The target is a phosphopantetheine-binding protein from Pseudomonadota, or possibly a single domain of one. The site on it is formed mostly by helices and adjoining loops, and mixes hydrophobic patches, charged side chains and exposed backbone.

Target sequence: PDGQLVYHGRADDQVKLRGFRIEPGEIEAALLAQPEVAQAAVVVRGTGDDARLAGYVVAAAGARVEMAVLRARLAESLPGYMVPALLVGLERLPLTVNGKLDRGALPEPVMPLADHVAPATPDEALLCTIVAGLVGASQVGMGDNFFHLGGHSLLAVRLVARLRERLGRDVPVRAVFEHPVLQDLAHAVAS

Starting binder, a 63-residue minibinder: SPAEEFVTFMINVKEMIEQLGERIMRDLREYFIRRLERELKGVSDPAIRRLAESLIRRLKALQ

In silico complex, binder last:
């Protein structure tokens, strides 16, 4: 926007997420098309396989924004992988001294941490290790929900493949959706 | 919230329809339809209902 060619000749406005090229601006435009949204910003958090979309919205004057409803509306027009897993409401977007969005000043989404429940068996420990690697978490406990940790459809397929590979268990992908809490999943896998 | 959990589930269903092969979807199709229909009974918001109904239609159309 200011004529610095070193970044204009790049695909920096596009990010690669799960093998797809994604333009955060397209997601921002879809958010801004909603009448309850006055401002929107979308950024990528994390790197590599751990990359996730985070969305930030400022409500229009007098409007209430329900994040579940907004995400459902995005899903009507965007591919599922472009819908941010988390939308955060702000009173205002942070700006630099030049009046441009200060992406570095956007708050980290607050993820409530569940009390850690340690695995009780070697199989449970391995499950936690596999899930931690897939979702990019430093620690995963038996009380955690795969999808709340950042798991998603493709990672569920990978989880099942890893369970077959490392535990010798034939687990249908359905089990991850039926039993997203790891304690329940471990029980389902053992049977 | 229950609404956020349901929408997250639906977005995951949408991703599976978009990205995964017919074999995997065959194993999941009936489960997803049943769960969507069950959870939809408690939903009043029009956008959430439309998304669920769209996904049910797409899943029923799969072979």
């Amino acid at each position: 926007p200011d004529g610095q060619l070193v970044y204009h000749g790049r695909a920096d406005d596009q990010v690669k997420l799960r093998g797809f090229r994604i333009e955060p601006g397209e997601i921002e435009a879809a958010l801004l098309a909603q009448p309850e949204v006055a401002q929107a910003a979308v950024v990528v958090r994390g790197t590599g396989d751990d990359a996730r979309l985070a969305g930030y919205v400022v409500a229009a004057a007098g409007a209430r924004v329900e994040m579940a409803v907004l995400r459902a509306r995005l899903a009507e027009s965007l591919p599922g992988y472009m819908v941010p897993a988390l939308l955060v409401g702000l009173e205002r977007l942070p700006l630099t001294v030049n009046g441009k969005l200060d992406r570095g000043a956007l708050p980290e989404p607050v993820m409530p941490l569940a009390d850690h429940v340690a695995p009780a068996t070697p199989d449970e420990a391995l499950l936690c290790t596999i899930v931690a690697g897939l979702v990019g978490a430093s620690q995963v406990g038996m009380g955690d929900n795969f999808f709340h940790l950042g798991g998603h459809s493709l990672l569920a397929v990978r989880l099942v493949a890893r369970l077959r590979e490392r535990l010798g268990r034939d687990v249908p992908v359905r089990a991850v959706f039926e039993h997203p809490v790891l304690q329940d999943l471990a029980h389902a896998v053992a049977s | 919230s229950p609404a956020e959990e349901f929408v997250t589930f639906m977005i995951n269903v949408k991703e599976m329809i978009e990205q995964l092969g017919e074999r995997i979807m065959r194993d999941l199709r009936e489960y997803f339809i049943r769960r969507l229909e069950r959870e939809l009974k408690g939903v009043s918001d029009p956008a959430i209902r439309r998304l669920a109904e769209s996904l049910i239609r797409r899943l029923k159309a799969l072979q």

All structures and outcomes here are computed, and none has been measured. The binder's first helix runs across the site. Its second helix lies by target residues V173 to E178, and its third by the target helix bearing A72 and E76. Each trial mutates the reference, meaning the best design so far.

## Trial 1: L51S

With L51S, the modelled binder may well hold the target far less avidly. L51, in the third helix, rests against the target's A72 and A75. Serine offers a hydrogen bond to the A72 backbone instead, and the binder's R50 stops packing against target E76. One polar contact seems a poor exchange for a leucine covering the alanines' methyl groups.

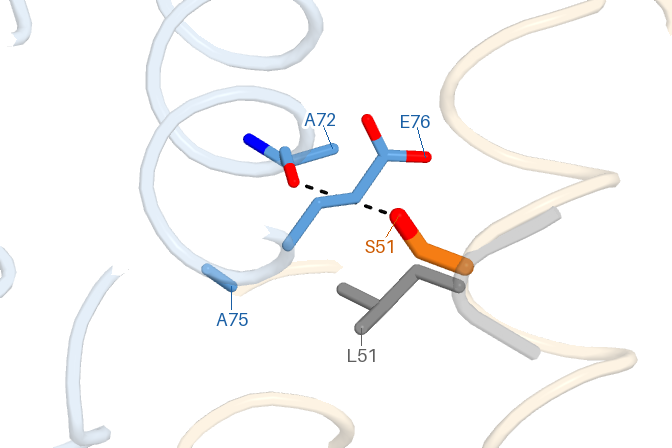
L51S beside target A72, A75 and E76, with the old side chain in gray, the new one in orange and target residues in blue. These views use one predicted model apiece and draw its polar contacts as dashes; the discussion ignores those that don't recur across predictions.

## Trial 2: E18R

Following E18R, the binder is predicted to bind much more weakly. E18, in the first helix, lies against target P79 and hydrogen-bonds to the backbone of G80. Arginine leaves this loop for the target's F20 and Y81. The binder's E15 gains backbone hydrogen bonds but loses its salt bridge to the target's own R18. The loss of glutamate's hold on the loop is a plausible cause.

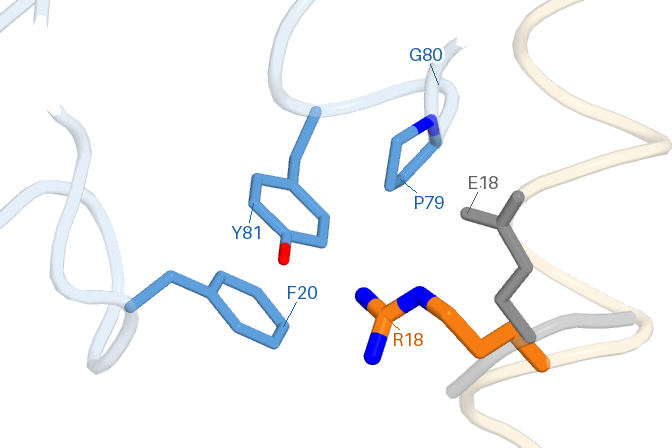
E18R with target F20, P79, G80 and Y81.

## Trial 3: I48F

With I48F, the binder likely ranks above the reference in predicted binding. Isoleucine at this third-helix position only grazes target V69 and A72, whereas phenylalanine lies against both and reaches A68. A broad ring probably suits this patch of small hydrophobic side chains. A salt bridge also appears elsewhere, between binder D27 and target R174, and may contribute. The I48F design becomes the reference.

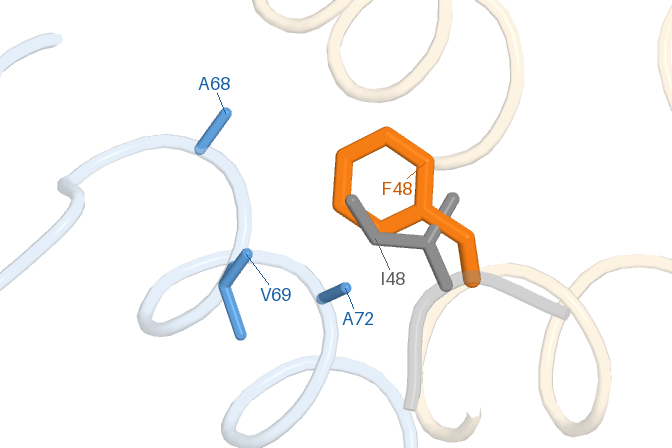
I48F with target A68, V69 and A72.

## Trial 4: E5T/K14W

Introduced together, E5T/K14W give a severely compromised predicted affinity. In the reference's first helix, E5 hydrogen-bonds to target H148, while K14 lies along A75, P79 and G80 and bonds to the A75 backbone. The variant cannot be placed reliably on the target. Threonine may be too short, or tryptophan too bulky, but the two effects cannot be separated.

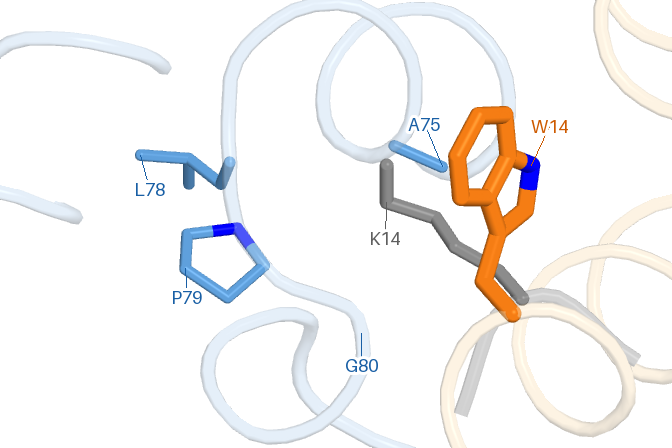
K14W laid onto the earlier design's pose, with target A75, L78, P79 and G80.

## Trial 5: I11K/K14Q

With I11K/K14Q, the binder is expected to bind far less avidly. I11 normally nestles against target R71 and V83, so lysine would bring a positive charge beside an arginine and a hydrophobic side chain. Glutamine at 14 is shorter than the lysine that reaches the A75 backbone. Either could be responsible, and the variant has no dependable pose to tell them apart.

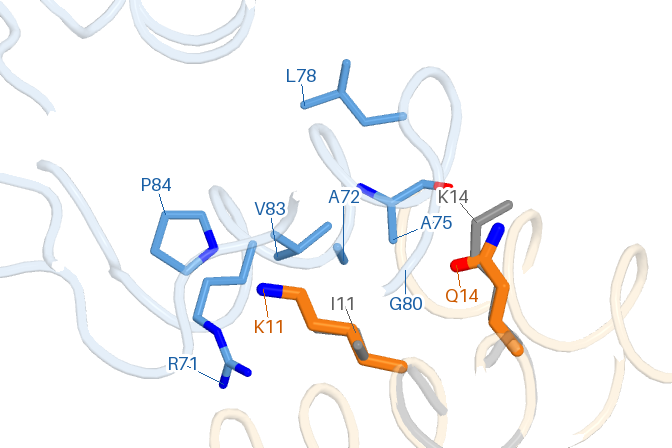
I11K/K14Q laid onto the earlier design's pose, with target R71, A72, A75, L78, G80, V83 and P84.

## Trial 6: D27E

Following D27E, predicted binding is much weaker. D27, in the second helix, forms a salt bridge with target R174. Glutamate has the same charge but makes no lasting contact with the target, and the bond between binder E5 and target H148 also disappears. The extra methylene may misplace the carboxylate, although the contacts hardly explain so large a drop.

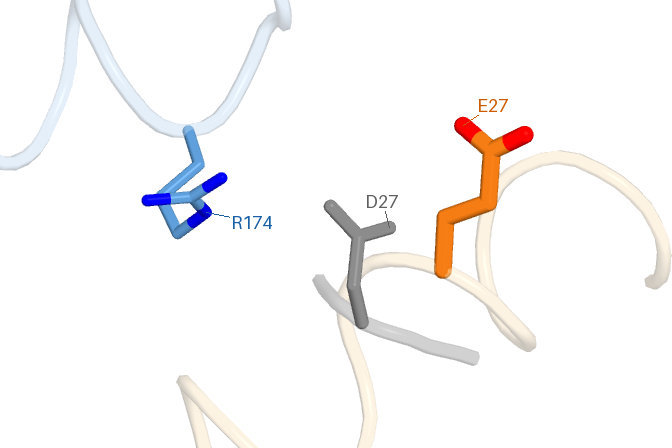
D27E with target R174.

## Trial 7: E18H

With E18H, the binder likely falls far below the reference in predicted binding. No convincing pose emerges to replace glutamate's contacts with target P79 and G80. Both histidine and arginine fare badly here, which suggests that this loop prefers glutamate's shape or its carboxylate.

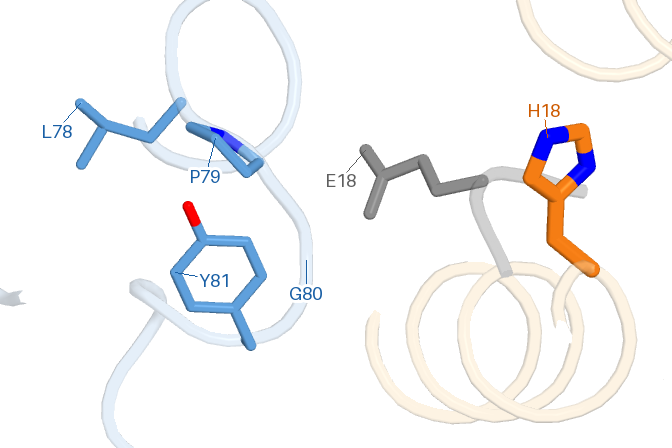
E18H laid onto the earlier design's pose, with target L78, P79, G80 and Y81.

## Trial 8: E15L/D45E

Introduced into the binder, E15L/D45E give an improved predicted affinity. E15, in the first helix, touches target G80 and pairs with target R18. Leucine gives up that salt bridge and settles among Y81, H152 and L154, while binder M16 gains contact with target V157. In a binder loop, E45 keeps aspartate's contact with target V69 but sits near the like charge of E66.

Hydrophobic burial at 15 is an appealing explanation, since an exposed salt bridge is often worth little, but neither mutation is tested alone. Both pass into the new reference.

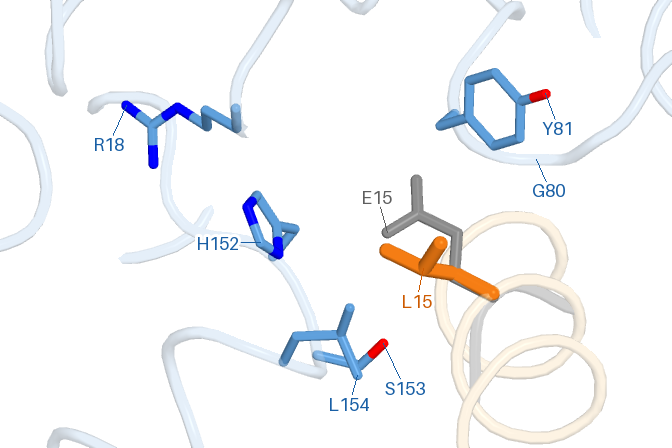
E15L with target R18, G80, Y81, H152, S153 and L154.

## Trial 9: M16A/Q19H

With M16A/Q19H, the modelled binder may well hold the target much as before. In the first helix, M16 spans target S153, V157 and F177, whereas alanine just brushes S153. Histidine keeps Q19's contacts with target F20 and L154 and adds Y81, while binder L15 shifts away from H152 and L154. Either methionine's packing is dispensable or the histidine makes up for it. The reference is unchanged.

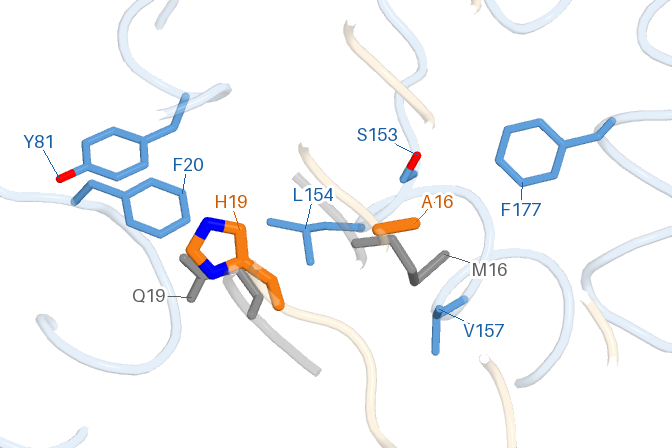
M16A/Q19H with target F20, Y81, S153, L154, V157 and F177.

## Trial 10: Q19M

Following Q19M, the binder is computed to bind about as strongly as before. Methionine stays on target L154 and trades F20 for S153, and binder L15 again leaves H152 and L154. Position 19 appears to accept varied side chains, with the local packing rearranging for no net gain. The reference keeps glutamine.

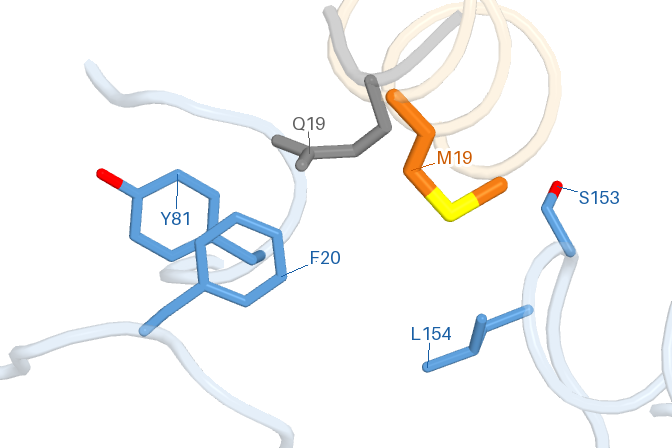
Q19M with target F20, Y81, S153 and L154.

## Trial 11: K14T/F48W

With K14T/F48W, the binder likely ranks well below the reference, with a large predicted loss of binding. The variant finds no trustworthy placement. Threonine probably lacks lysine's reach to the target's A75 backbone, and tryptophan may overfill the space over A68, V69 and A72. Every variant replacing K14 fares badly, but each carries a second mutation, so the case for lysine is circumstantial.

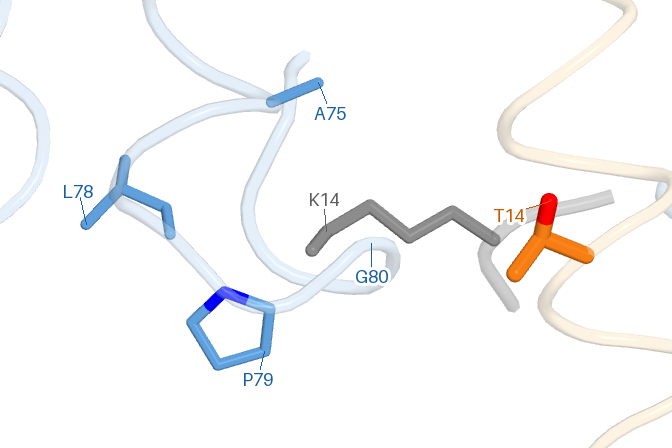
K14T laid onto the earlier design's pose, with target A75, L78, P79 and G80.

## Trial 12: F9P/E45M

Introduced together, F9P/E45M sharply reduce the predicted affinity. F9 lies against target F177, and E45 touches V69 near E66, but the variant's position on the target is uncertain. Methionine would remove a pairing of like charges. Proline removes an aromatic contact and tends to break helices, making it the likelier culprit, though this is not isolated.

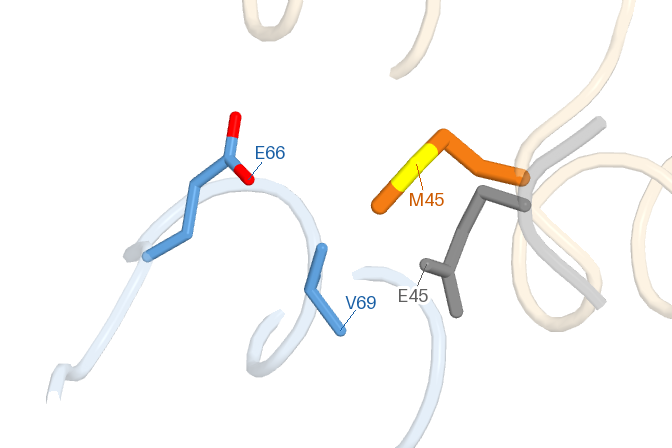
E45M with target E66 and V69.

## Trial 13: F48I

With F48I, the binder is expected to bind about as avidly as before. The restored isoleucine only skims target A68, V69 and A72, and binder K14 gains a hydrogen bond to the target's L78 backbone. The ring's advantage in trial 3 does not reappear, so it may be modest or depend on the rest of the interface. The reference retains phenylalanine.

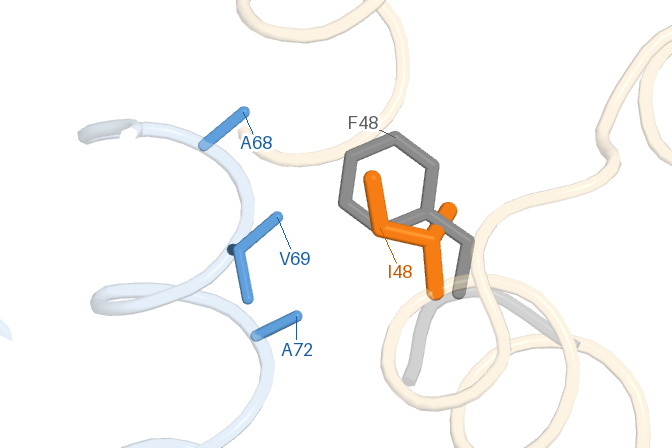
F48I with target A68, V69 and A72.

## Trial 14: I11V

Following I11V, predicted binding stays about the same. Valine keeps isoleucine's contact with target V83 and exchanges R71 for G80. A slightly smaller branched hydrophobic side chain apparently serves as well here, and isoleucine stays in the reference.

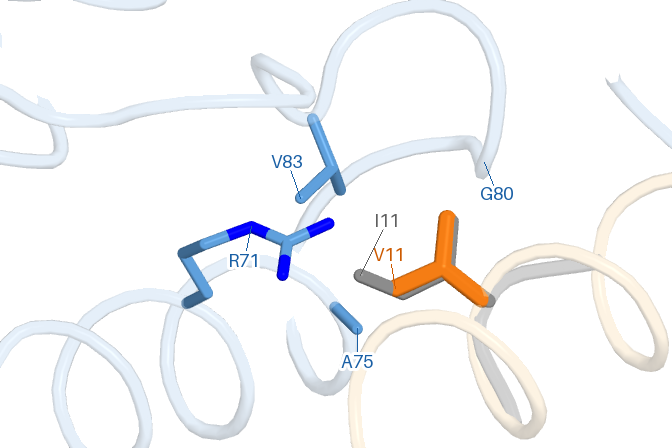
I11V with target R71, A75, G80 and V83.

## Trial 15: N12F

With N12F, the binder likely ranks far below the reference in predicted binding. N12, in the first helix, sits against target F147, H152 and S153 and forms hydrogen bonds with S153. Phenylalanine touches H152, S153 and F177 but makes none of those bonds. Binder E5 also loses H148, and L15 loses H152 and L154. The spot seems to need a compact polar group despite its aromatic surroundings.

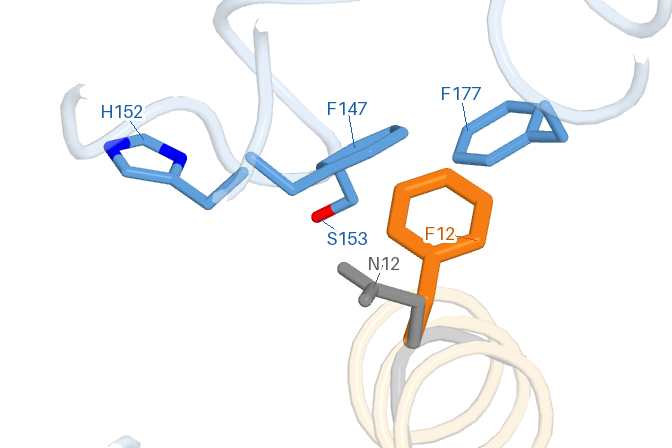
N12F with target F147, H152, S153 and F177.

## The best design

The best design is the one from trial 8, carrying E15L/D45E/I48F. It is predicted to bind far better than the starting binder, and its modelled interface is confident.

Final sequence: SPAEEFVTFMINVKLMIEQLGERIMRDLREYFIRRLERELKGVSEPAFRRLAESLIRRLKALQ

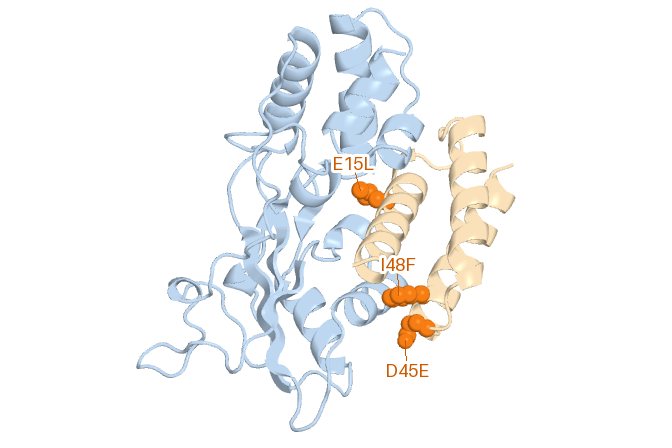
The final complex, with the target in pale blue, the binder in pale orange and side chains that differ from the start as orange spheres.

The predictions favor a first helix held by polar contacts to the target backbone: asparagine at 12 against S153, glutamate at 18 against G80 and, less certainly, lysine at 14 against A75. Between them, they favor isoleucine or valine at 11 over target V83 and probably leucine at 15 among Y81, H152 and L154. Positions 16 and 19 appear more forgiving.

On the other helices, the favored choices are aspartate at 27 facing target R174, leucine at 51 over A72 and A75, and phenylalanine at 48, though isoleucine matches it in the final background. The predictions argue against a small polar residue at 51, an aromatic at 12, arginine or histidine at 18 and a longer acid at 27. On the weaker evidence of paired mutations, they also discourage a positive charge at 11, replacing K14, tryptophan at 48 and proline within the first helix.